# Binding the strands, loops and helix of a DUF6894 domain

The surface covered by this 68-residue helical minibinder belongs to a DUF6894 domain-containing protein from Hyphomicrobiales. It combines nonpolar side chains from strand and helix with a long loop rich in acidic residues.

Target sequence: MPRYFFHVRDGTDMPDDTGTELPDDNAARTEAVVLSGGLLKDLGGDFWTGSDWLMQVVRDDGKEVCELKFSANTAEAVS

Starting binder: SPYANLSEEEKAARRARLNIDYFKELYKLNRIIRKAEKLGKKGEEIIRRARERMREARRYLDEQKALD

Structure prediction before any mutation:
Amino acid sequence: MPRYFFHVRDGTDMPDDTGTELPDDNAARTEAVVLSGGLLKDLGGDFWTGSDWLMQVVRDDGKEVCELKFSANTAEAVS
Amino acid sequence: SPYANLSEEEKAARRARLNIDYFKELYKLNRIIRKAEKLGKKGEEIIRRARERMREARRYLDEQKALD
């Protein structure tokens, strides 16, 4: 099975140095969604204190499988 | 082997879940460390404890992988 790396960048780098064997790229894309959801849930309000939140999924042969980006704008009152 | 009844696919799925849960723990602990670094000397014990938890989690993951 290919090994996939789920690198996170949220104002600093959090590389995935272990990786995870998954059957194919579709499985890796599915896990990227599930994993990012879990990480964002635990991050909570700290999301607003950093840069955009990115996950880059790379296969062990160097192929970039997908990139997930979570960004948001506040609705600020007109000053 | 106590794992003889699992298919190779089932074993792989269990390893994948453990690796994913390990990465989630590392992400949480790394954020704790980054916040504690901003405290200077006051954050040193927090960093020490968080790094110990990272090592403990890695050791358990390695043991589970060795069973495969």

All structures and binding changes here are computed predictions, not observations. Each variant is built on and compared with the reference, the best design so far.

## 1. L26R

Problem: Binder L26, in the first helix, rests against target M14. Would L26R bind weaker or stronger than the starting design?

Solution: Stronger, by prediction, and it becomes the reference. Arginine keeps the M14 contact and adds a hydrogen bond to the target's P15 backbone and a salt bridge to D17, which probably explain the gain.

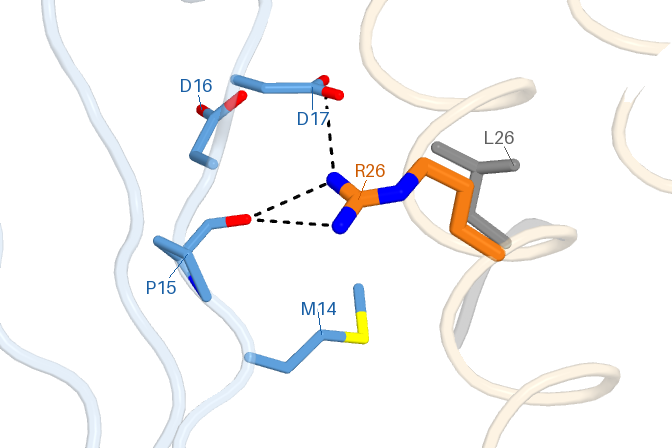
L26R beside target M14, P15, D16 and D17, with the old side chain gray, the new one orange and target residues blue. Throughout, dashed lines are the polar contacts of just the one model drawn; the text goes by what most predictions agree on, which may be fewer bonds.

## 2. A16M, R26F, Y27W

Problem: Binder A16 grazes target T20, E21 and L22, R26 holds the target's loop, and Y27 hydrogen-bonds to target D10 and W53. What affinity change is expected from A16M, R26F and Y27W?

Solution: A large predicted decrease, with no reliable placement of the binder. Phenylalanine cannot form a salt bridge, and tryptophan may be too bulky, but their effects cannot be separated.

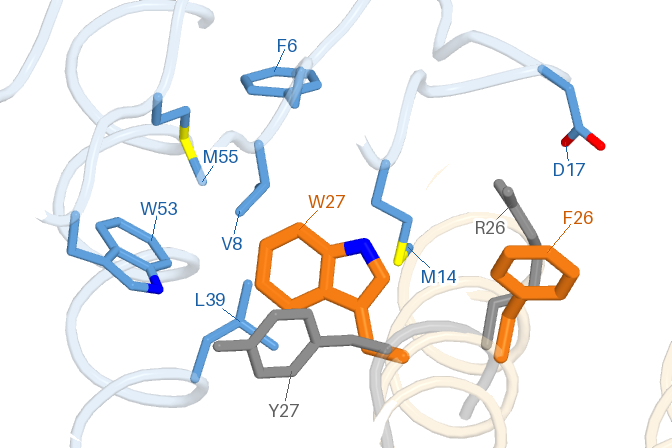
Y27W and R26F laid onto the reference pose, near target V8, M14, D17 and W53.

## 3. N19G, F23Y, L61M

Problem: Binder N19 hydrogen-bonds to the target's G19 backbone, F23 nestles among target V8, M14, D16, L35 and L39, and second-helix L61 brushes target T18. Do N19G, F23Y and L61M raise, lower or preserve binding?

Solution: They lower predicted binding. Y23 adds hydrogen bonds to the target backbone and M61 meets T18, but glycine loses the asparagine's contact. That loss, a more flexible helix or a buried hydroxyl could be responsible.

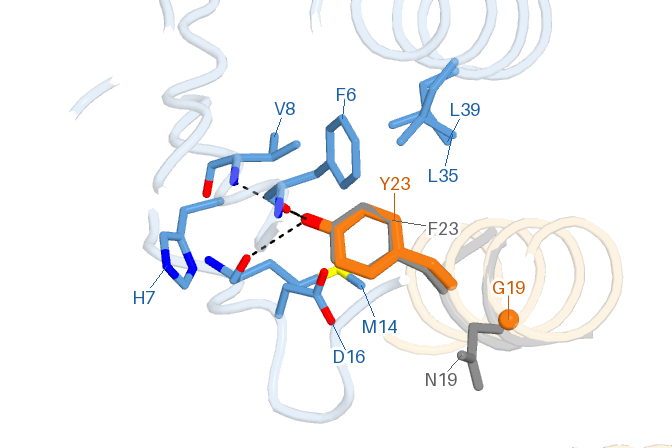
F23Y and N19G with target F6, V8, M14, D16 and L35.

## 4. R34N

Problem: Binder R34 forms a salt bridge with target D10 and a hydrogen bond with T12. Would R34N make a stronger or weaker binder?

Solution: A weaker one, as modelled. Asparagine only skims T12, and is presumably too short, as well as uncharged, to replace arginine.

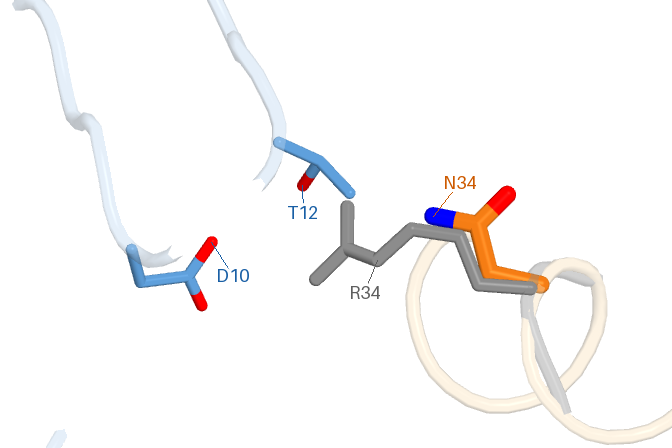
R34N beside target D10 and T12.

## 5. F23L, R51E, K65L

Problem: Binder F23 lies between the target's loop and helix. In the binder's second helix, R51 has no lasting contact and K65 grazes target T18. Do F23L, R51E and K65L favour binding or disfavour it?

Solution: They are predicted to favour it, and all are carried forward. L23 touches only target D16, binder Y22 gains target T18, and binder Y27 loses target V8. These contacts do not readily explain the improvement, and no single change can be credited.

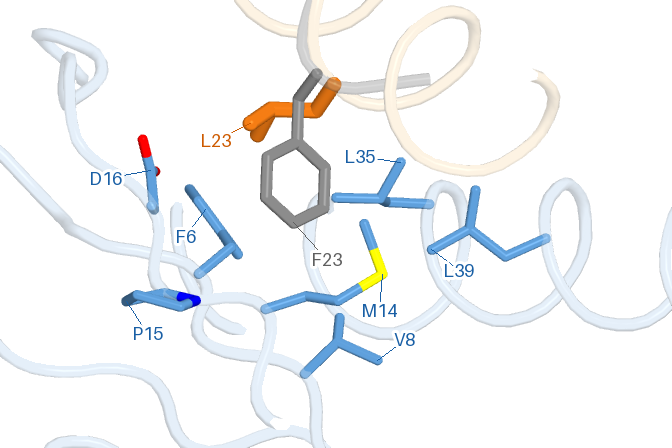
F23L with target V8, M14, D16, L35 and L39.

## 6. R31L, E37R

Problem: Binder R31 pairs with target D46, touches L43 and hydrogen-bonds to the D42 backbone, while binder E37 has no stable partner. How would binding shift with R31L and E37R?

Solution: It is expected to strengthen, and both changes join the reference. L31 lies against target D42 and L43. Nonpolar packing may suit this spot, or R37 may complement the acidic target from a distance.

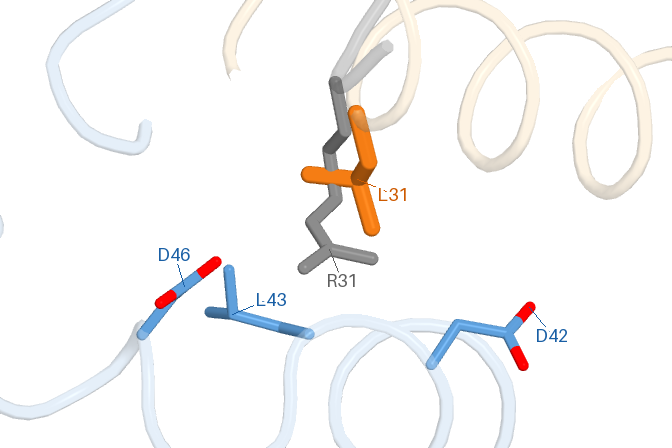
R31L against target D42, L43 and D46.

## 7. Y27V, N30Y

Problem: Binder Y27 hydrogen-bonds to target D10 and W53, and binder N30 touches target M14. Would Y27V with N30Y bind weaker or stronger than the reference?

Solution: Much weaker, by prediction. V27 touches target V8, L39 and W53, and Y30 covers target T12 and M14, but this packing apparently cannot replace the hydrogen bonds.

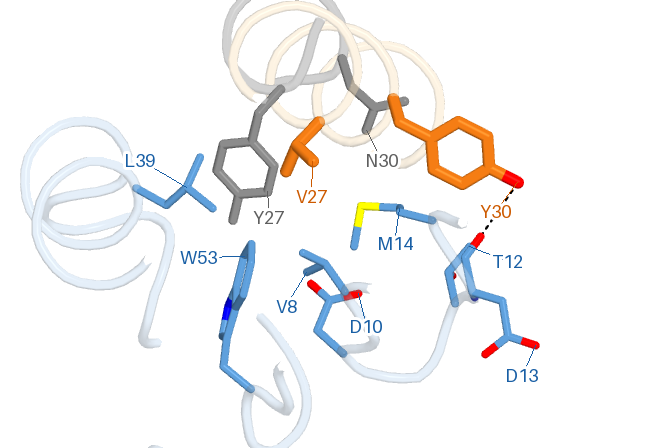
Y27V and N30Y among target D10, T12, M14 and W53.

## 8. I20V, Y27A, K35I

Problem: Binder I20 sits against target F6, T20, E31 and L35, Y27 links target D10 and W53, and K35 pairs with target D46. What should I20V, Y27A and K35I do to affinity?

Solution: A large decrease is computed, with no dependable bound arrangement. Losing the tyrosine is a plausible cause, though the other changes may contribute.

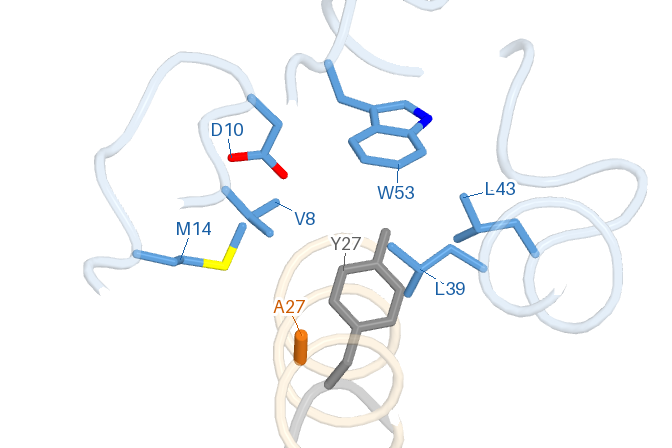
Y27A with target D10, M14, L39 and W53.

## 9. R15H

Problem: Binder R15 forms a salt bridge with target E21. Does R15H raise, lower or preserve binding?

Solution: It roughly preserves predicted binding, and R15 stays. The bridge disappears while binder N19 gains hydrogen bonds to target D16 and T20, so the bridge seems dispensable or compensated.

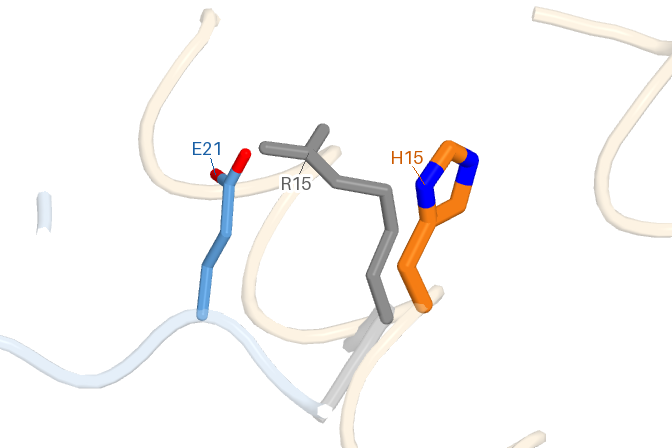
R15H near target E21.

## 10. Y22S, K24V, N30A

Problem: Binder Y22, K24 and N30 touch target T18, L35 and M14, respectively. Would Y22S, K24V and N30A give a stronger or weaker binder?

Solution: A far weaker one, as modelled. S22 loses contact, V24 shifts to target L39 and A30 to target T12, and binder R26 releases the P15 backbone. Shortening these side chains together probably loosens the fit.

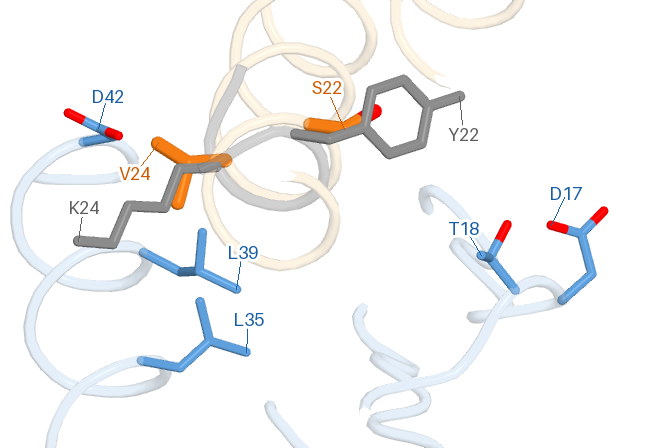
K24V and Y22S with target T18, L35 and L39.

## 11. A16F, N19M, K24E

Problem: Binder A16 skims the loop around target T20, N19 bonds to the target's G19 backbone, and K24 touches target L35. Do A16F, N19M and K24E favour or disfavour binding?

Solution: They strongly disfavour predicted binding, and the binder shifts. F16 takes over target T20 and E31 from binder I20, suggesting crowding. M19 also meets T20, while E24 touches target L39, bringing negative charge toward an acidic surface.

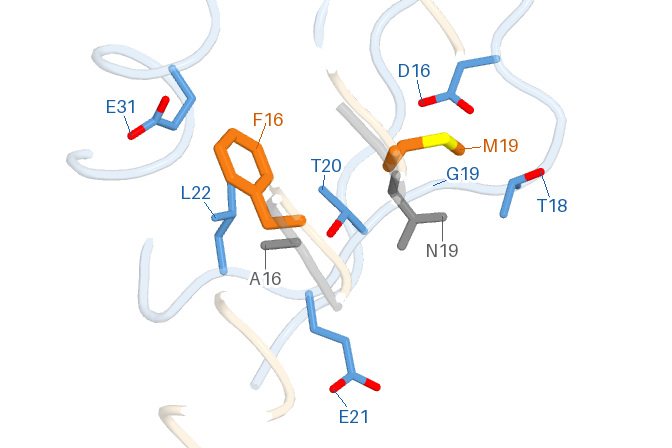
A16F and N19M near target G19, T20, E21 and E31.

## 12. L23I

Problem: Binder L23 leans on target D16. How would binding shift with L23I?

Solution: Hardly at all, by prediction, so L23 stays. Isoleucine also reaches target F6 and L35, yet either aliphatic side chain seems adequate.

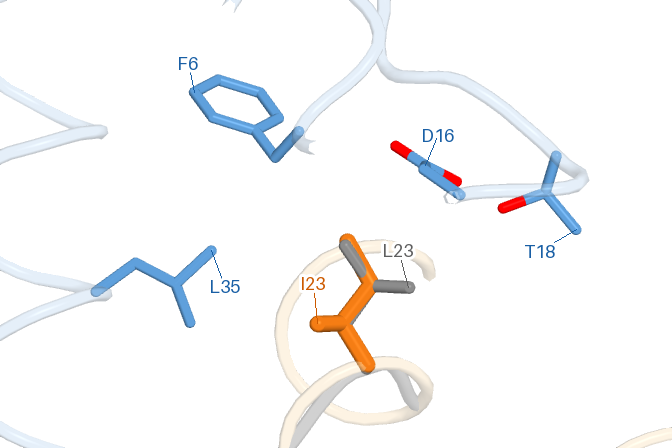
L23I with target F6, D16, T18 and L35.

## 13. L23Y, R34S

Problem: Binder L23 touches target D16, and R34 pairs with target D10. Would L23Y with R34S bind weaker or stronger?

Solution: Much weaker, as computed. The binder sits differently, with Y23 disengaged and S34 against target M14. The lost salt bridge probably contributes, as with R34N, and tyrosine may fit poorly.

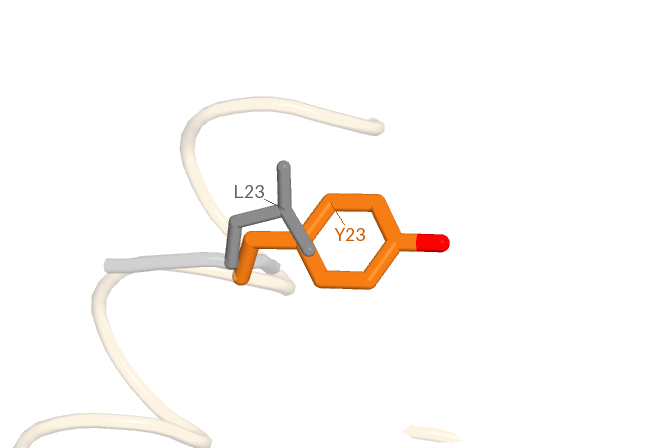
L23Y with the old binder laid onto the new pose and no target residue close enough to draw.

## 14. R26T, K35R

Problem: Binder R26 engages target P15 and D17, and K35 pairs with target D46. What affinity change is expected from R26T and K35R?

Solution: None to speak of is predicted, and the reference stands. T26 merely brushes target M14, while R35 keeps D46 and adds hydrogen bonds to the target's D42 and L43 backbone. Gain and loss may cancel.

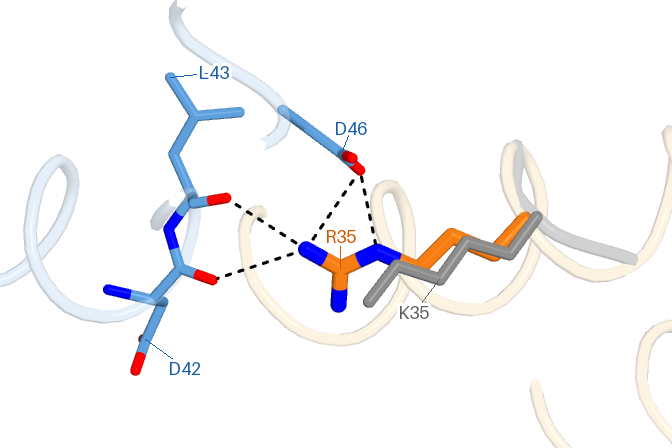
K35R beside target D42, L43 and D46.

## 15. Y27L

Problem: Binder Y27 lies against target M14 and L39 and hydrogen-bonds to D10 and W53. Does Y27L raise, lower or preserve binding?

Solution: It sharply lowers predicted binding. Leucine touches target V8, M14 and L39 but cannot form those hydrogen bonds. This lone change suggests that the site needs tyrosine's ring-mounted hydroxyl as well as nonpolar bulk.

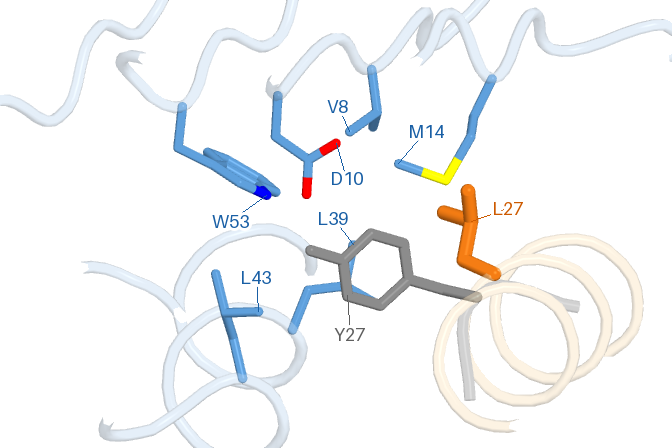
Y27L among target V8, D10, M14, L39 and W53.

## 16. A12E, R34K, K35D

Problem: Binder A12 touches target M1, while R34 and K35 pair with target D10 and D46. Would A12E, R34K and K35D make a stronger or weaker binder?

Solution: Far weaker, by prediction, with no trustworthy pose. Repulsion between binder D35 and target D46 is plausible, but is not tested alone.

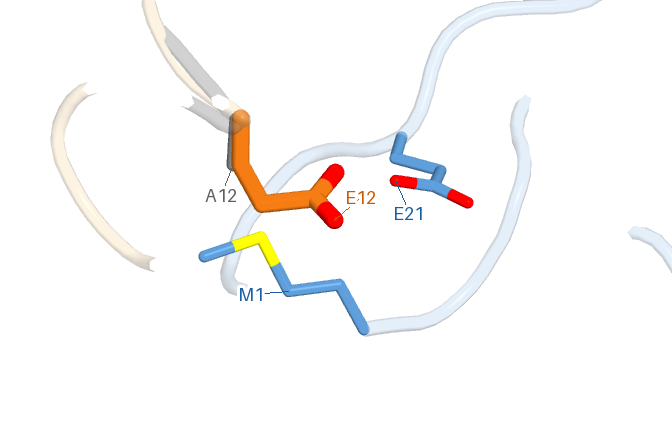
A12E laid onto the reference pose, near target M1 and E21.

## 17. N19L, L23K

Problem: Binder N19 bonds to the target's G19 backbone, and L23 touches target D16. Do N19L and L23K favour or disfavour binding?

Solution: They heavily disfavour modelled binding. K23 pairs with target D10, but L19 makes no lasting contact and binder R15 loses target E21. The missing hydrogen bond, or a charge in a largely nonpolar site, may be costly.

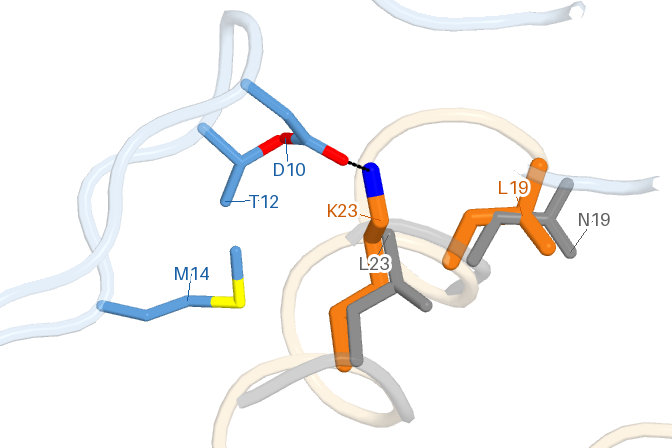
L23K and N19L with the old binder laid onto the new pose, near target D10, T12 and M14.

## 18. R26K, N30P

Problem: Binder R26 holds target P15 and D17, and N30 touches target M14. How would binding shift with R26K and N30P?

Solution: It is expected to weaken greatly. Both new residues keep those contacts, but binder Y27 loses its hydrogen bonds to D10 and W53. Proline probably distorts the helix that positions it.

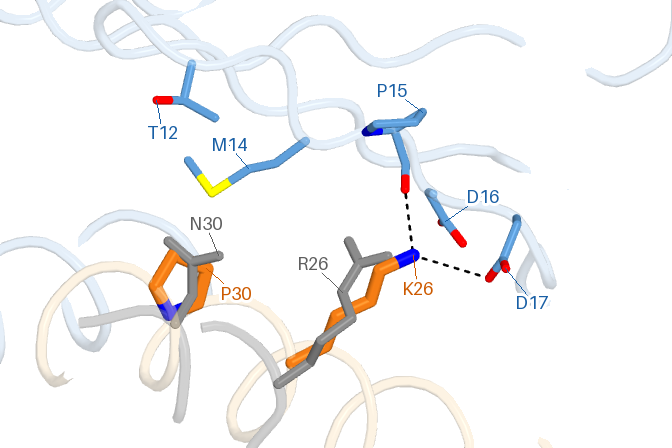
R26K and N30P along target T12, M14, P15 and D17.

## What this target wants

The best design is variant 6, which carries F23L, L26R, R31L, E37R, R51E and K65L. It is predicted to bind far better than the start, through a confidently modelled interface.

Final binder: SPYANLSEEEKAARRARLNIDYLKERYKLNLIIRKARKLGKKGEEIIRRAEERMREARRYLDEQLALD

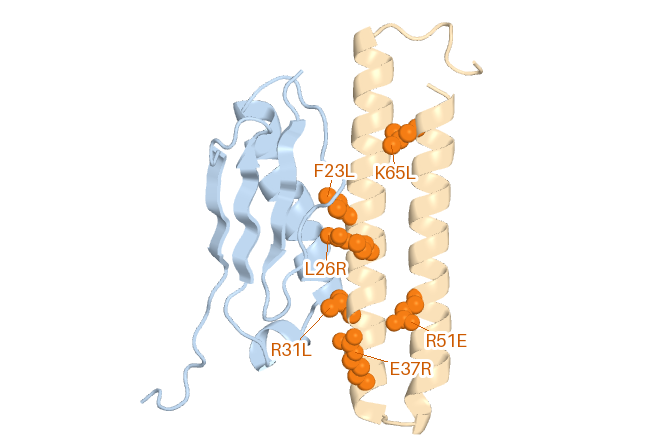
The final complex, with the target pale blue, the binder pale orange and side chains that differ from the start as orange spheres.

The predictions favour an unbroken first helix with tyrosine at binder position 27, hydrogen-bonded to target D10 and W53. Around it, they favour basic side chains facing the target's aspartates: R34 for D10, R26 for D17, and lysine or arginine at 35 for D46. Leucine or isoleucine suits binder position 23. The best design also uses I20 and L31 for packing and N19 for a backbone hydrogen bond, although these were only tested alongside other changes.

The predictions argue most directly against replacing Y27 or trading R34 for a short, neutral residue. Combined changes also caution against proline at binder position 30, bulk at 16, tyrosine or lysine at 23, acids at 24 or 35, and shortening 22, 24 and 30 together.